# Fitting a nanobody to a moss AIG2-like protein

A methionine sits on a strand at the surface of this target, an oily, flexible side chain in a neighbourhood full of charged ones. It belongs to a gamma-glutamylcyclotransferase AIG2-like domain-containing protein from the Bryopsida mosses, and the sequence used here may be just one domain of it.

Target sequence: MAEEADHLFVYGKLRPDAPDNTEPLGNTCGAKKAWLMGGRLYCFNKGGQDQAAVRLDEAGHAVAGYVVKAACSGTISALLQESESKEYSPKLYERDIVEVRTEKGEQVFTYVYHRPDVDISKPVPKGDWLQRSQR

Starting nanobody (VHH, 121 residues): QVQLVESGGGLVQAGGSLRLSCAASGFTISDYFMAWYRQAPGKEREWVAAIESIGDPTRYADSVKGRFTISRDNAKNTVYLQMNSLKPEDTAVYYCNVFRPRGSGRYDDYWGQGTQVTVSA

Here is the predicted structure of the unmutated complex.
Amino acid sequence: MAEEADHLFVYGKLRPDAPDNTEPLGNTCGAKKAWLMGGRLYCFNKGGQDQAAVRLDEAGHAVAGYVVKAACSGTISALLQESESKEYSPKLYERDIVEVRTEKGEQVFTYVYHRPDVDISKPVPKGDWLQRSQR
Amino acid sequence: QVQLVESGGGLVQAGGSLRLSCAASGFTISDYFMAWYRQAPGKEREWVAAIESIGDPTRYADSVKGRFTISRDNAKNTVYLQMNSLKPEDTAVYYCNVFRPRGSGRYDDYWGQGTQVTVSA
């Protein structure tokens, strides 16, 4: 199994298509729509704001997001540090390497930030953060 | 052991309809995320539609929204793709797909053989 990856999977406010993304990731070189299969998306509250978290190993579910590549003028370490400062705080999230599936059916190894201990009472419909207010 | 078999493809005029079926064996479809993909001649494979196991949420590529409907019949262990208002650009081999998690964010990937859909102008 791969011990390192050059990609990061983003599924919350750091998604390139998120309408409320006022601090987009700067250390990226390309982004592709992808799904994290076997993951489930949850909403939790931190300081009065809704935040996205994924639980892994949730058969039958998928999480919509983007796999973004570090490698243009930066490093994967810089991308990960930026994402941690902007959304995926290490105090709340664990980081692992997983496989995601792009819209074209490609498998990509990627870092993912996830919360195994997130409150499971608020799953996000369709695993899509941008549709979290829909029923 | 795990097997996906597509059927229902064929030749149809633009504006027509087809219903594709994906019969599954070796696993219970109600437990898994199921999807349809397609690949047109000279193009990369693309996702078309998906259905989740819980609550049956469906998702569609923008190019097929409003025209295609994915559904399933758990008693028959079969996934369907109803394709209405077909266009020549829908011409492709259509594939059924399932991902089965192995743990730690890994999965096994199974595909059917595909069924040809050809839409004439």
């Amino acid at each position: 199994m791969a011990e390192e990856a050059d990609h990061l999977f983003v599924y919350g406010k750091l998604r390139p298509d998120a309408p409320d993304n006022t601090e987009p990731l700067g250390n990226t070189c390309g982004a592709k729509k992808a799904w994290l299969m076997g993951g489930r998306l949850y909403c939790f509250n931190k300081g009065g704001q809704d935040q996205a978290a994924v639980r892994l190993d949730e058969a039958g579910h998928a999480v919509a997001g983007y796999v973004v590549k570090a490698a243009c003028s930066g490093t994967i370490s810089a991308l990960l540090q930026e994402s941690e400062s902007k959304e995926y705080s290490p105090k709340l999230y664990e980081r692992d390497i997983v496989e995601v599936r792009t819209e074209k059916g490609e498998q990509v190894f990627t870092y993912v930030y996830h919360r195994p201990d997130v409150d499971i009472s608020k799953p996000v419909p369709k695993g899509d953060w941008l549709q979290r207010s829909q029923r | 052991q795990v097997q996906l078999v597509e059927s229902g493809g064929g030749l149809v005029q633009a504006g027509g309809s087809l219903r594709l079926s994906c019969a599954a064996s070796g696993f219970t479809i109600s437990d898994y995320f199921m999807a349809w993909y397609r690949q047109a001649p000279g193009k990369e494979r693309e996702w078309v539609a998906a259905i989740e196991s819980i609550g049956d949420p469906t998702r569609y590529a923008d190019s097929v929204k409003g025209r295609f409907t994915i559904s399933r019949d758990n008693a028959k262990n079969t996934v369907y793709l109803q394709m209405n208002s077909l266009k020549p650009e829908d011409t492709a081999v259509y594939y059924c797909n399932v991902f089965r998690p192995r743990g730690s964010g890994r999965y096994d990937d199974y595909w059917g053989q595909g069924t040809q859909v050809t839409v004439s102008a």

Every structure and binding verdict here comes from computation, not experiment. Residues are numbered sequentially along each chain, rather than by an antibody scheme. At each step, a script makes one swap in the current lead, the best design so far.

1. Y32R: a far better binder, by prediction. With Tyr32 in CDR1, the starting nanobody cannot be placed reliably on the target, so there are no old contacts to compare. The new Arg32 rests against Ala59 in a target loop. That loop also carries Asp57 and Glu58, so a positive side chain may suit it, but no salt bridge appears, and this modest contact hardly explains so large a gain. The variant becomes the current lead.

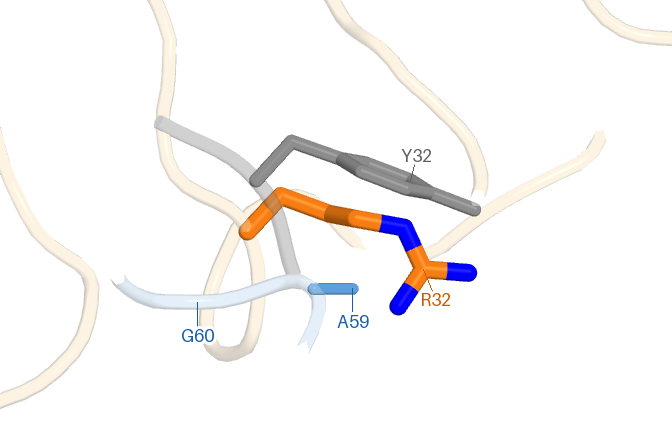
Y32R beside target Ala59 and Gly60, with the old side chain in gray, the new one in orange and target residues in blue. These views use one predicted model apiece and draw its polar contacts as dashes; the text follows the consensus of the predictions, so the two can differ.

2. As far as predicted binding goes, F99Y is strongly detrimental. Phe99 in CDR3 nestles against the target's Met37, Gly38 and Ala59, whereas the tyrosine variant has no dependable pose. Tyrosine adds only a hydroxyl, which suggests that this largely nonpolar spot lacks either room or a hydrogen-bond partner for it. Phe99 stays.

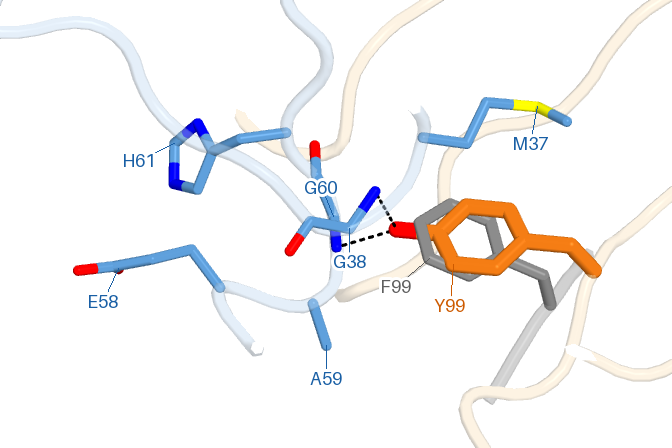
F99Y with target Met37, Gly38 and the loop from Glu58 to His61.

3. The D31W variant is expected to leave the nanobody much less able to bind the target. Asp31 in CDR1 only grazes target Ala59 and Gly60, yet with tryptophan there the model finds no convincing complex. The added bulk or the lost charge could be responsible, and such light contacts cannot say which. The swap is dropped.

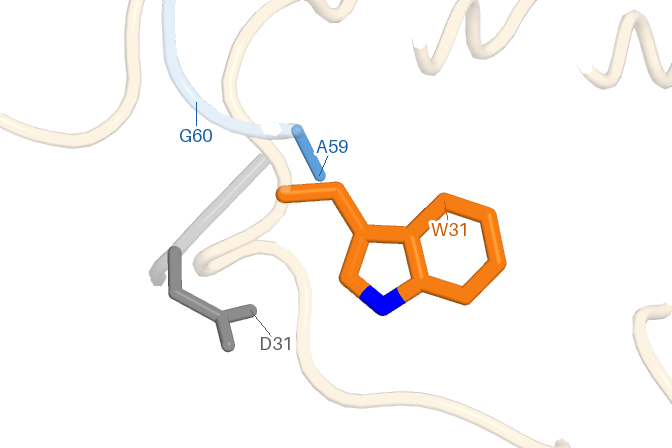
D31W laid onto the earlier design's pose, near target Ala59 and Gly60.

4. Y107F: a better binder in the model. Tyr107 in CDR3 lies against target Met37 and Glu99 and hydrogen-bonds to target Gln107. Phenylalanine gives up that bond but packs against all of these residues, and its backbone gains a hydrogen bond to Glu99. The ring appears to be the useful part, with the hydroxyl dispensable. Phe107 joins Arg32 in the current lead.

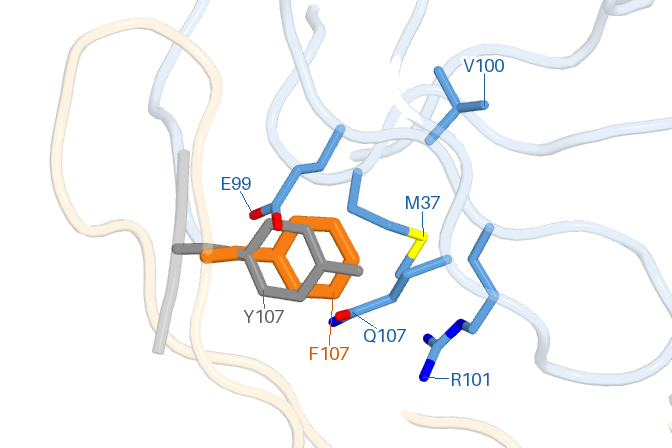
Y107F among target Met37, Glu99, Arg101 and Gln107.

5. Tried again on the updated lead, F99Y is strongly detrimental to computed binding. Binder Phe99 still sits against target Met37, Gly38 and Ala59, and tyrosine again leaves the placement uncertain. Removing a hydroxyl at binder position 107 has apparently done nothing to make one welcome here, and the current lead is unchanged.

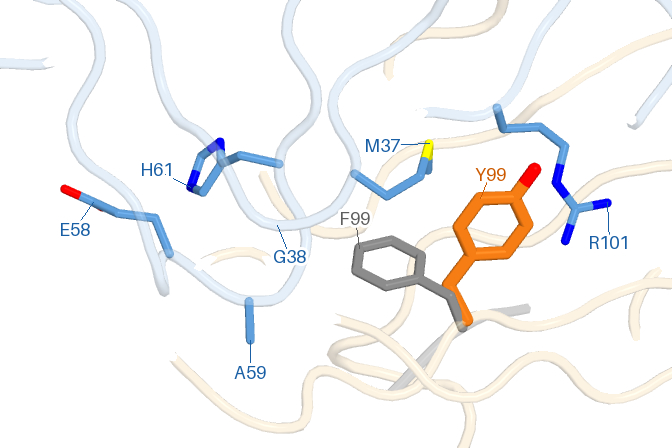
F99Y in the updated design, with target Met37, Gly38, Ala59 and Arg101.

6. The S104H variant is predicted to be about as able to bind as the current lead. Ser104 in CDR3 hydrogen-bonds to target Asp57 through its backbone, and histidine does the same. A main-chain contact can survive a very different side chain, which probably explains the tolerance. With no clear gain, serine is kept.

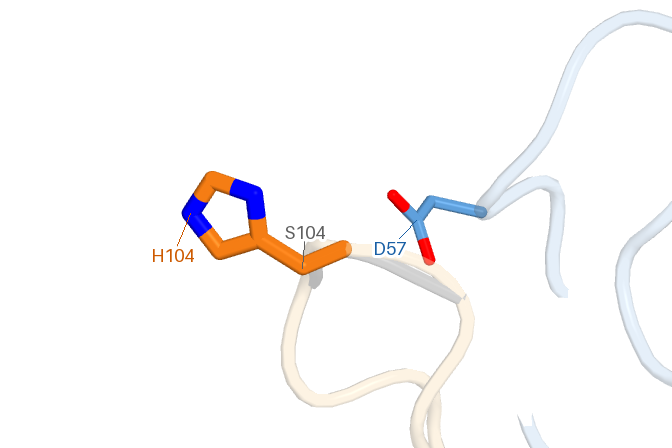
S104H next to target Asp57.

7. R106N: a far worse predicted binder. Arg106 in CDR3 forms a salt bridge with target Glu3, hydrogen-bonds to the backbone of Ile97, and lies along Val98, Glu99 and Phe109. With asparagine, no trustworthy pose emerges. A short, neutral amide presumably cannot replace a residue that packs with its long stem and pairs with its charged tip. Arg106 remains.

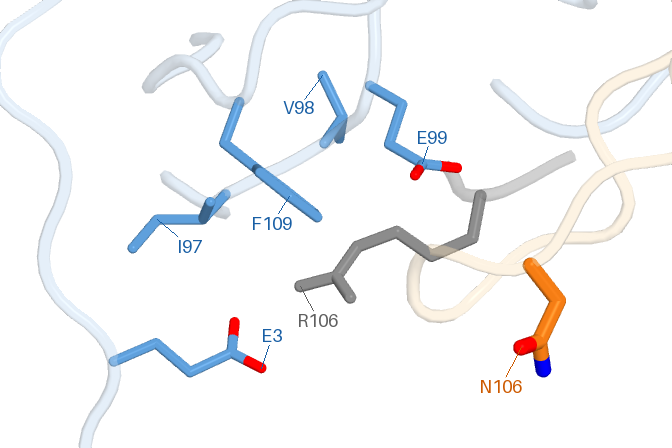
R106N laid onto the earlier design's pose, with target Glu3, Ile97, Val98, Glu99 and Phe109.

8. As far as modelled binding goes, P57E is roughly neutral. Pro57 in CDR2 touches target Lys126. Glutamate keeps that contact, reaches target Pro125 and adds a hydrogen bond to the Lys126 backbone. The extra contacts bring no clear benefit, perhaps because they are offset by losing proline's rigidity or by drawing a charge partly out of water. Proline stays.

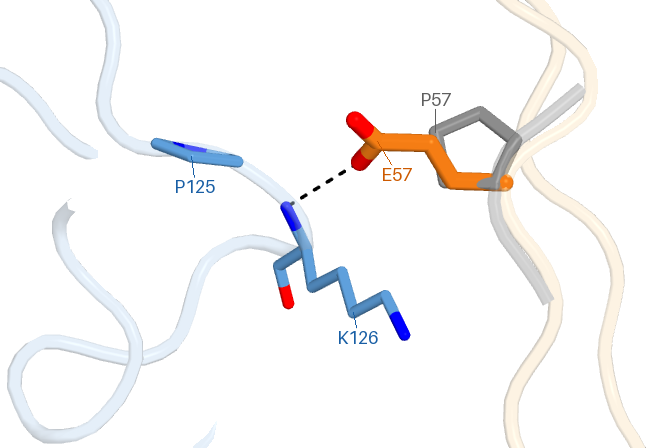
P57E beside target Pro125 and Lys126.

9. The E52D variant is expected to leave the nanobody better able to bind. Glu52 in CDR2 hydrogen-bonds to target His61, while the shorter aspartate only brushes Gly60, His61 and Lys126. Elsewhere, binder Thr58 takes over from Arg59 against target Lys126, binder Phe107 gains packing with target Arg101, and binder Trp47 stops packing against target Glu103. Since the swap itself loses a bond, the benefit may come from letting the surrounding residues settle differently. Asp52 is carried forward.

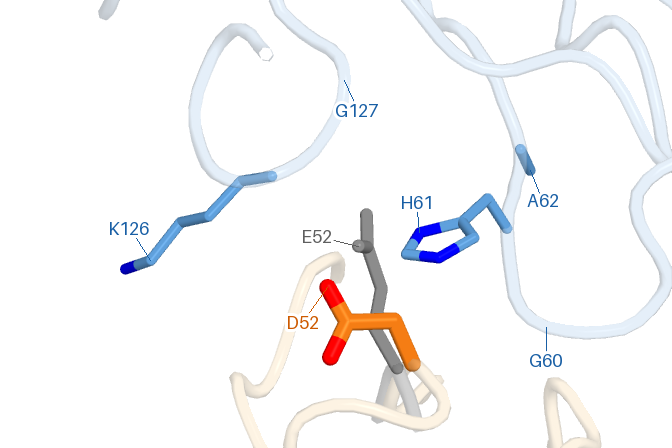
E52D with target Gly60, His61, Ala62 and Lys126.

10. D109E: a much worse binder, according to the prediction. Asp109 in CDR3 makes a salt bridge with target Arg101, and glutamate keeps it while adding a hydrogen bond to target Gln107. The losses lie elsewhere: binder Asn97 no longer bonds to Arg101, binder Pro101 leaves target Asp57, and the backbone of binder Phe107 releases target Glu99. One extra methylene seems enough to nudge CDR3 out of place. Aspartate is retained.

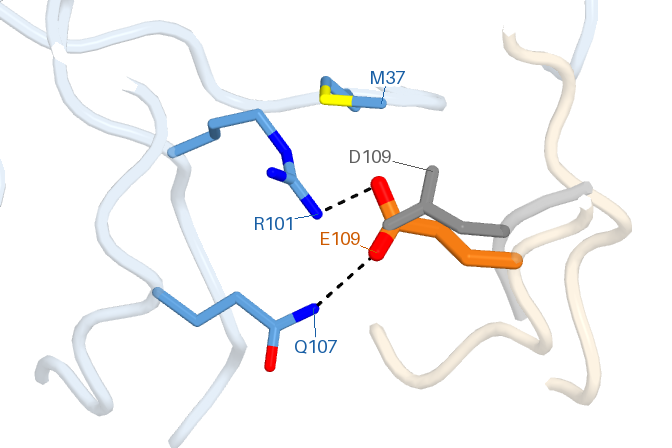
D109E near target Met37, Arg101 and Gln107.

11. For predicted binding to the target, R106H is severely detrimental. In the current lead, Arg106 still pairs with target Glu3, bonds to the Ile97 backbone and leans on Glu99 and Phe109. The histidine variant cannot be positioned with any assurance. Histidine is shorter and mostly uncharged, so together with the asparagine result it points to a need for reach, positive charge or both. The swap is discarded.

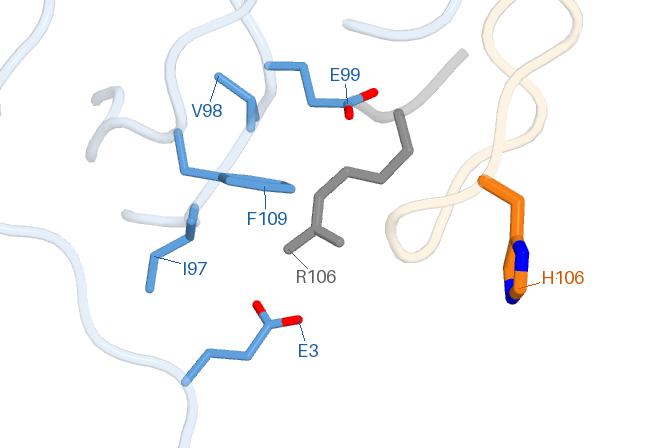
R106H laid onto the earlier design's pose, with target Glu3, Ile97, Glu99 and Phe109.

12. The G105L variant is modelled as far less able to bind. Gly105 in CDR3 uses its backbone to hydrogen-bond with target Asp57 and the main chain of Glu99. Leucine trades those bonds for a contact with target Val98. Binder Arg32 and Phe33 also lose interactions with target Ala59, as does binder Pro101 with target Asp57. Glycine probably permits a close approach or a backbone shape that leucine cannot match, and it stays.

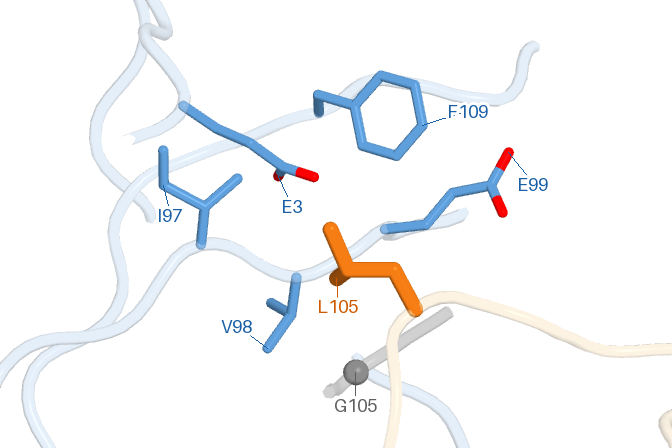
G105L with the old binder laid onto the new pose, near target Ile97, Val98 and Glu99.

13. F99P: a worse binder in the computed complex. Where binder Phe99 covers target Met37, Gly38 and Ala59, proline reaches only Met37. Some new packing appears elsewhere, but binder Arg32, Asn97 and Pro101 lose their respective contacts with target Ala59, Arg101 and Asp57. Proline likely underfills the space and constrains the backbone, so being nonpolar is not enough. The current lead keeps Phe99.

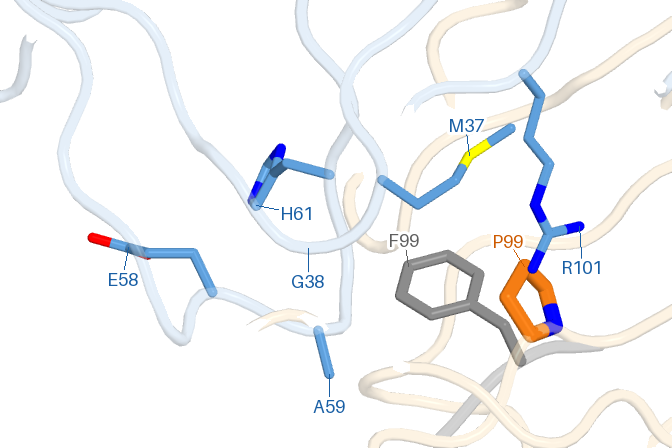
F99P with target Met37, Gly38, Ala59 and Arg101.

14. As far as expected binding goes, P57D is detrimental. Binder Pro57 now only skims target Lys126. Aspartate packs against that lysine, and binder Arg59 gains hydrogen bonds to the target backbone at Ala62 and Lys126, but binder Thr58 loses its Lys126 contact. This partly undoes the rearrangement seen with E52D, which may be the cost. Glutamate was tried here before that swap, so the two acids are not a clean comparison. Pro57 remains.

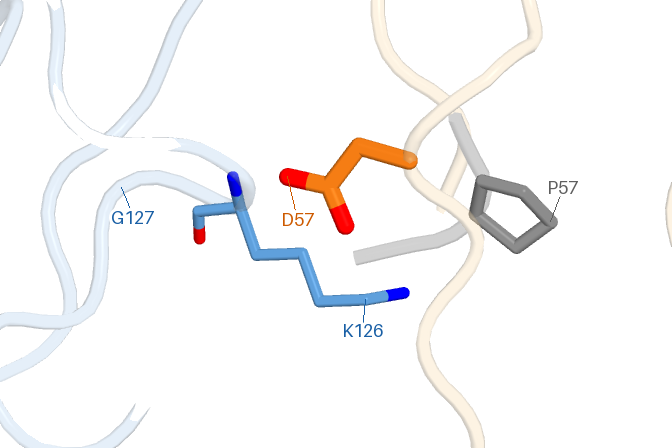
P57D beside target Lys126 and Gly127.

15. The F107W variant is predicted to leave the nanobody about as able to bind as before. Tryptophan keeps phenylalanine's packing against target Met37, Glu99, Arg101 and Gln107 and extends it to Val100. Its backbone bond to Glu99 disappears, as does the main-chain bond between binder Trp47 and target Glu103. Broader packing may roughly balance those losses. Phe107 is kept.

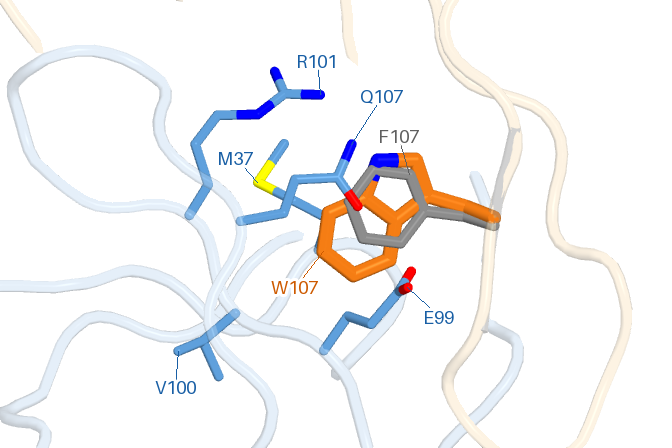
F107W among target Met37, Glu99, Val100, Arg101 and Gln107.

The best design overall is the one from step 9, carrying Y32R, E52D and Y107F. It is predicted to bind far better than the starting nanobody, and its interface is modelled with confidence.

Final sequence: QVQLVESGGGLVQAGGSLRLSCAASGFTISDRFMAWYRQAPGKEREWVAAIDSIGDPTRYADSVKGRFTISRDNAKNTVYLQMNSLKPEDTAVYYCNVFRPRGSGRFDDYWGQGTQVTVSA

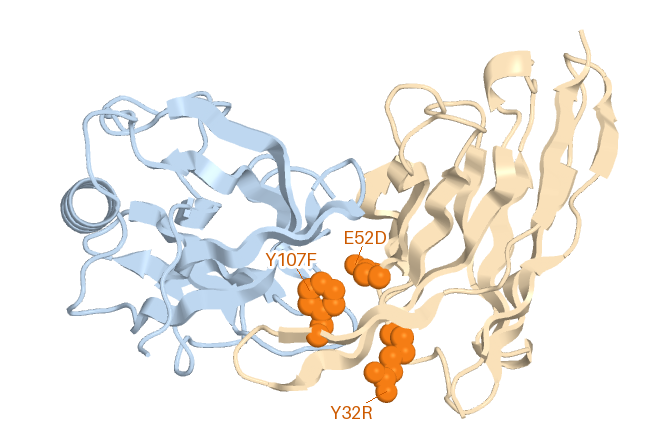
The whole final complex, with the target in pale blue, the binder in pale orange and the side chains changed by Y32R, E52D and Y107F as orange spheres.

So what does this target want? The predictions favor aromatic rings around its Met37, supplied by binder Phe33, Trp47, Phe99 and Phe107. Position 99 is particular, preferring phenylalanine to tyrosine or proline. Position 107 accepts phenylalanine or tryptophan and does less well with tyrosine.

Around those rings, they favor a closely fitted polar CDR3: glycine at 105 for backbone bonds to target Asp57 and Glu99, arginine at 106 to reach target Glu3, and the short acid aspartate at 109 against target Arg101. In the other binder loops, they prefer arginine at 32 beside target Ala59 and aspartate over glutamate at 52. Binder Glu44 and Arg59 add salt bridges to target Lys104 and Glu103 respectively, though no swap tests these, or Phe33 and Trp47.

The predictions argue against tryptophan at binder position 31, aspartate at 57, a hydroxyl on the ring at 99, bulk at 105, a shorter neutral residue at 106 and a longer acid at 109. They also favor judging each swap across the whole interface, since a side chain can gain contacts of its own while its neighbours lose theirs.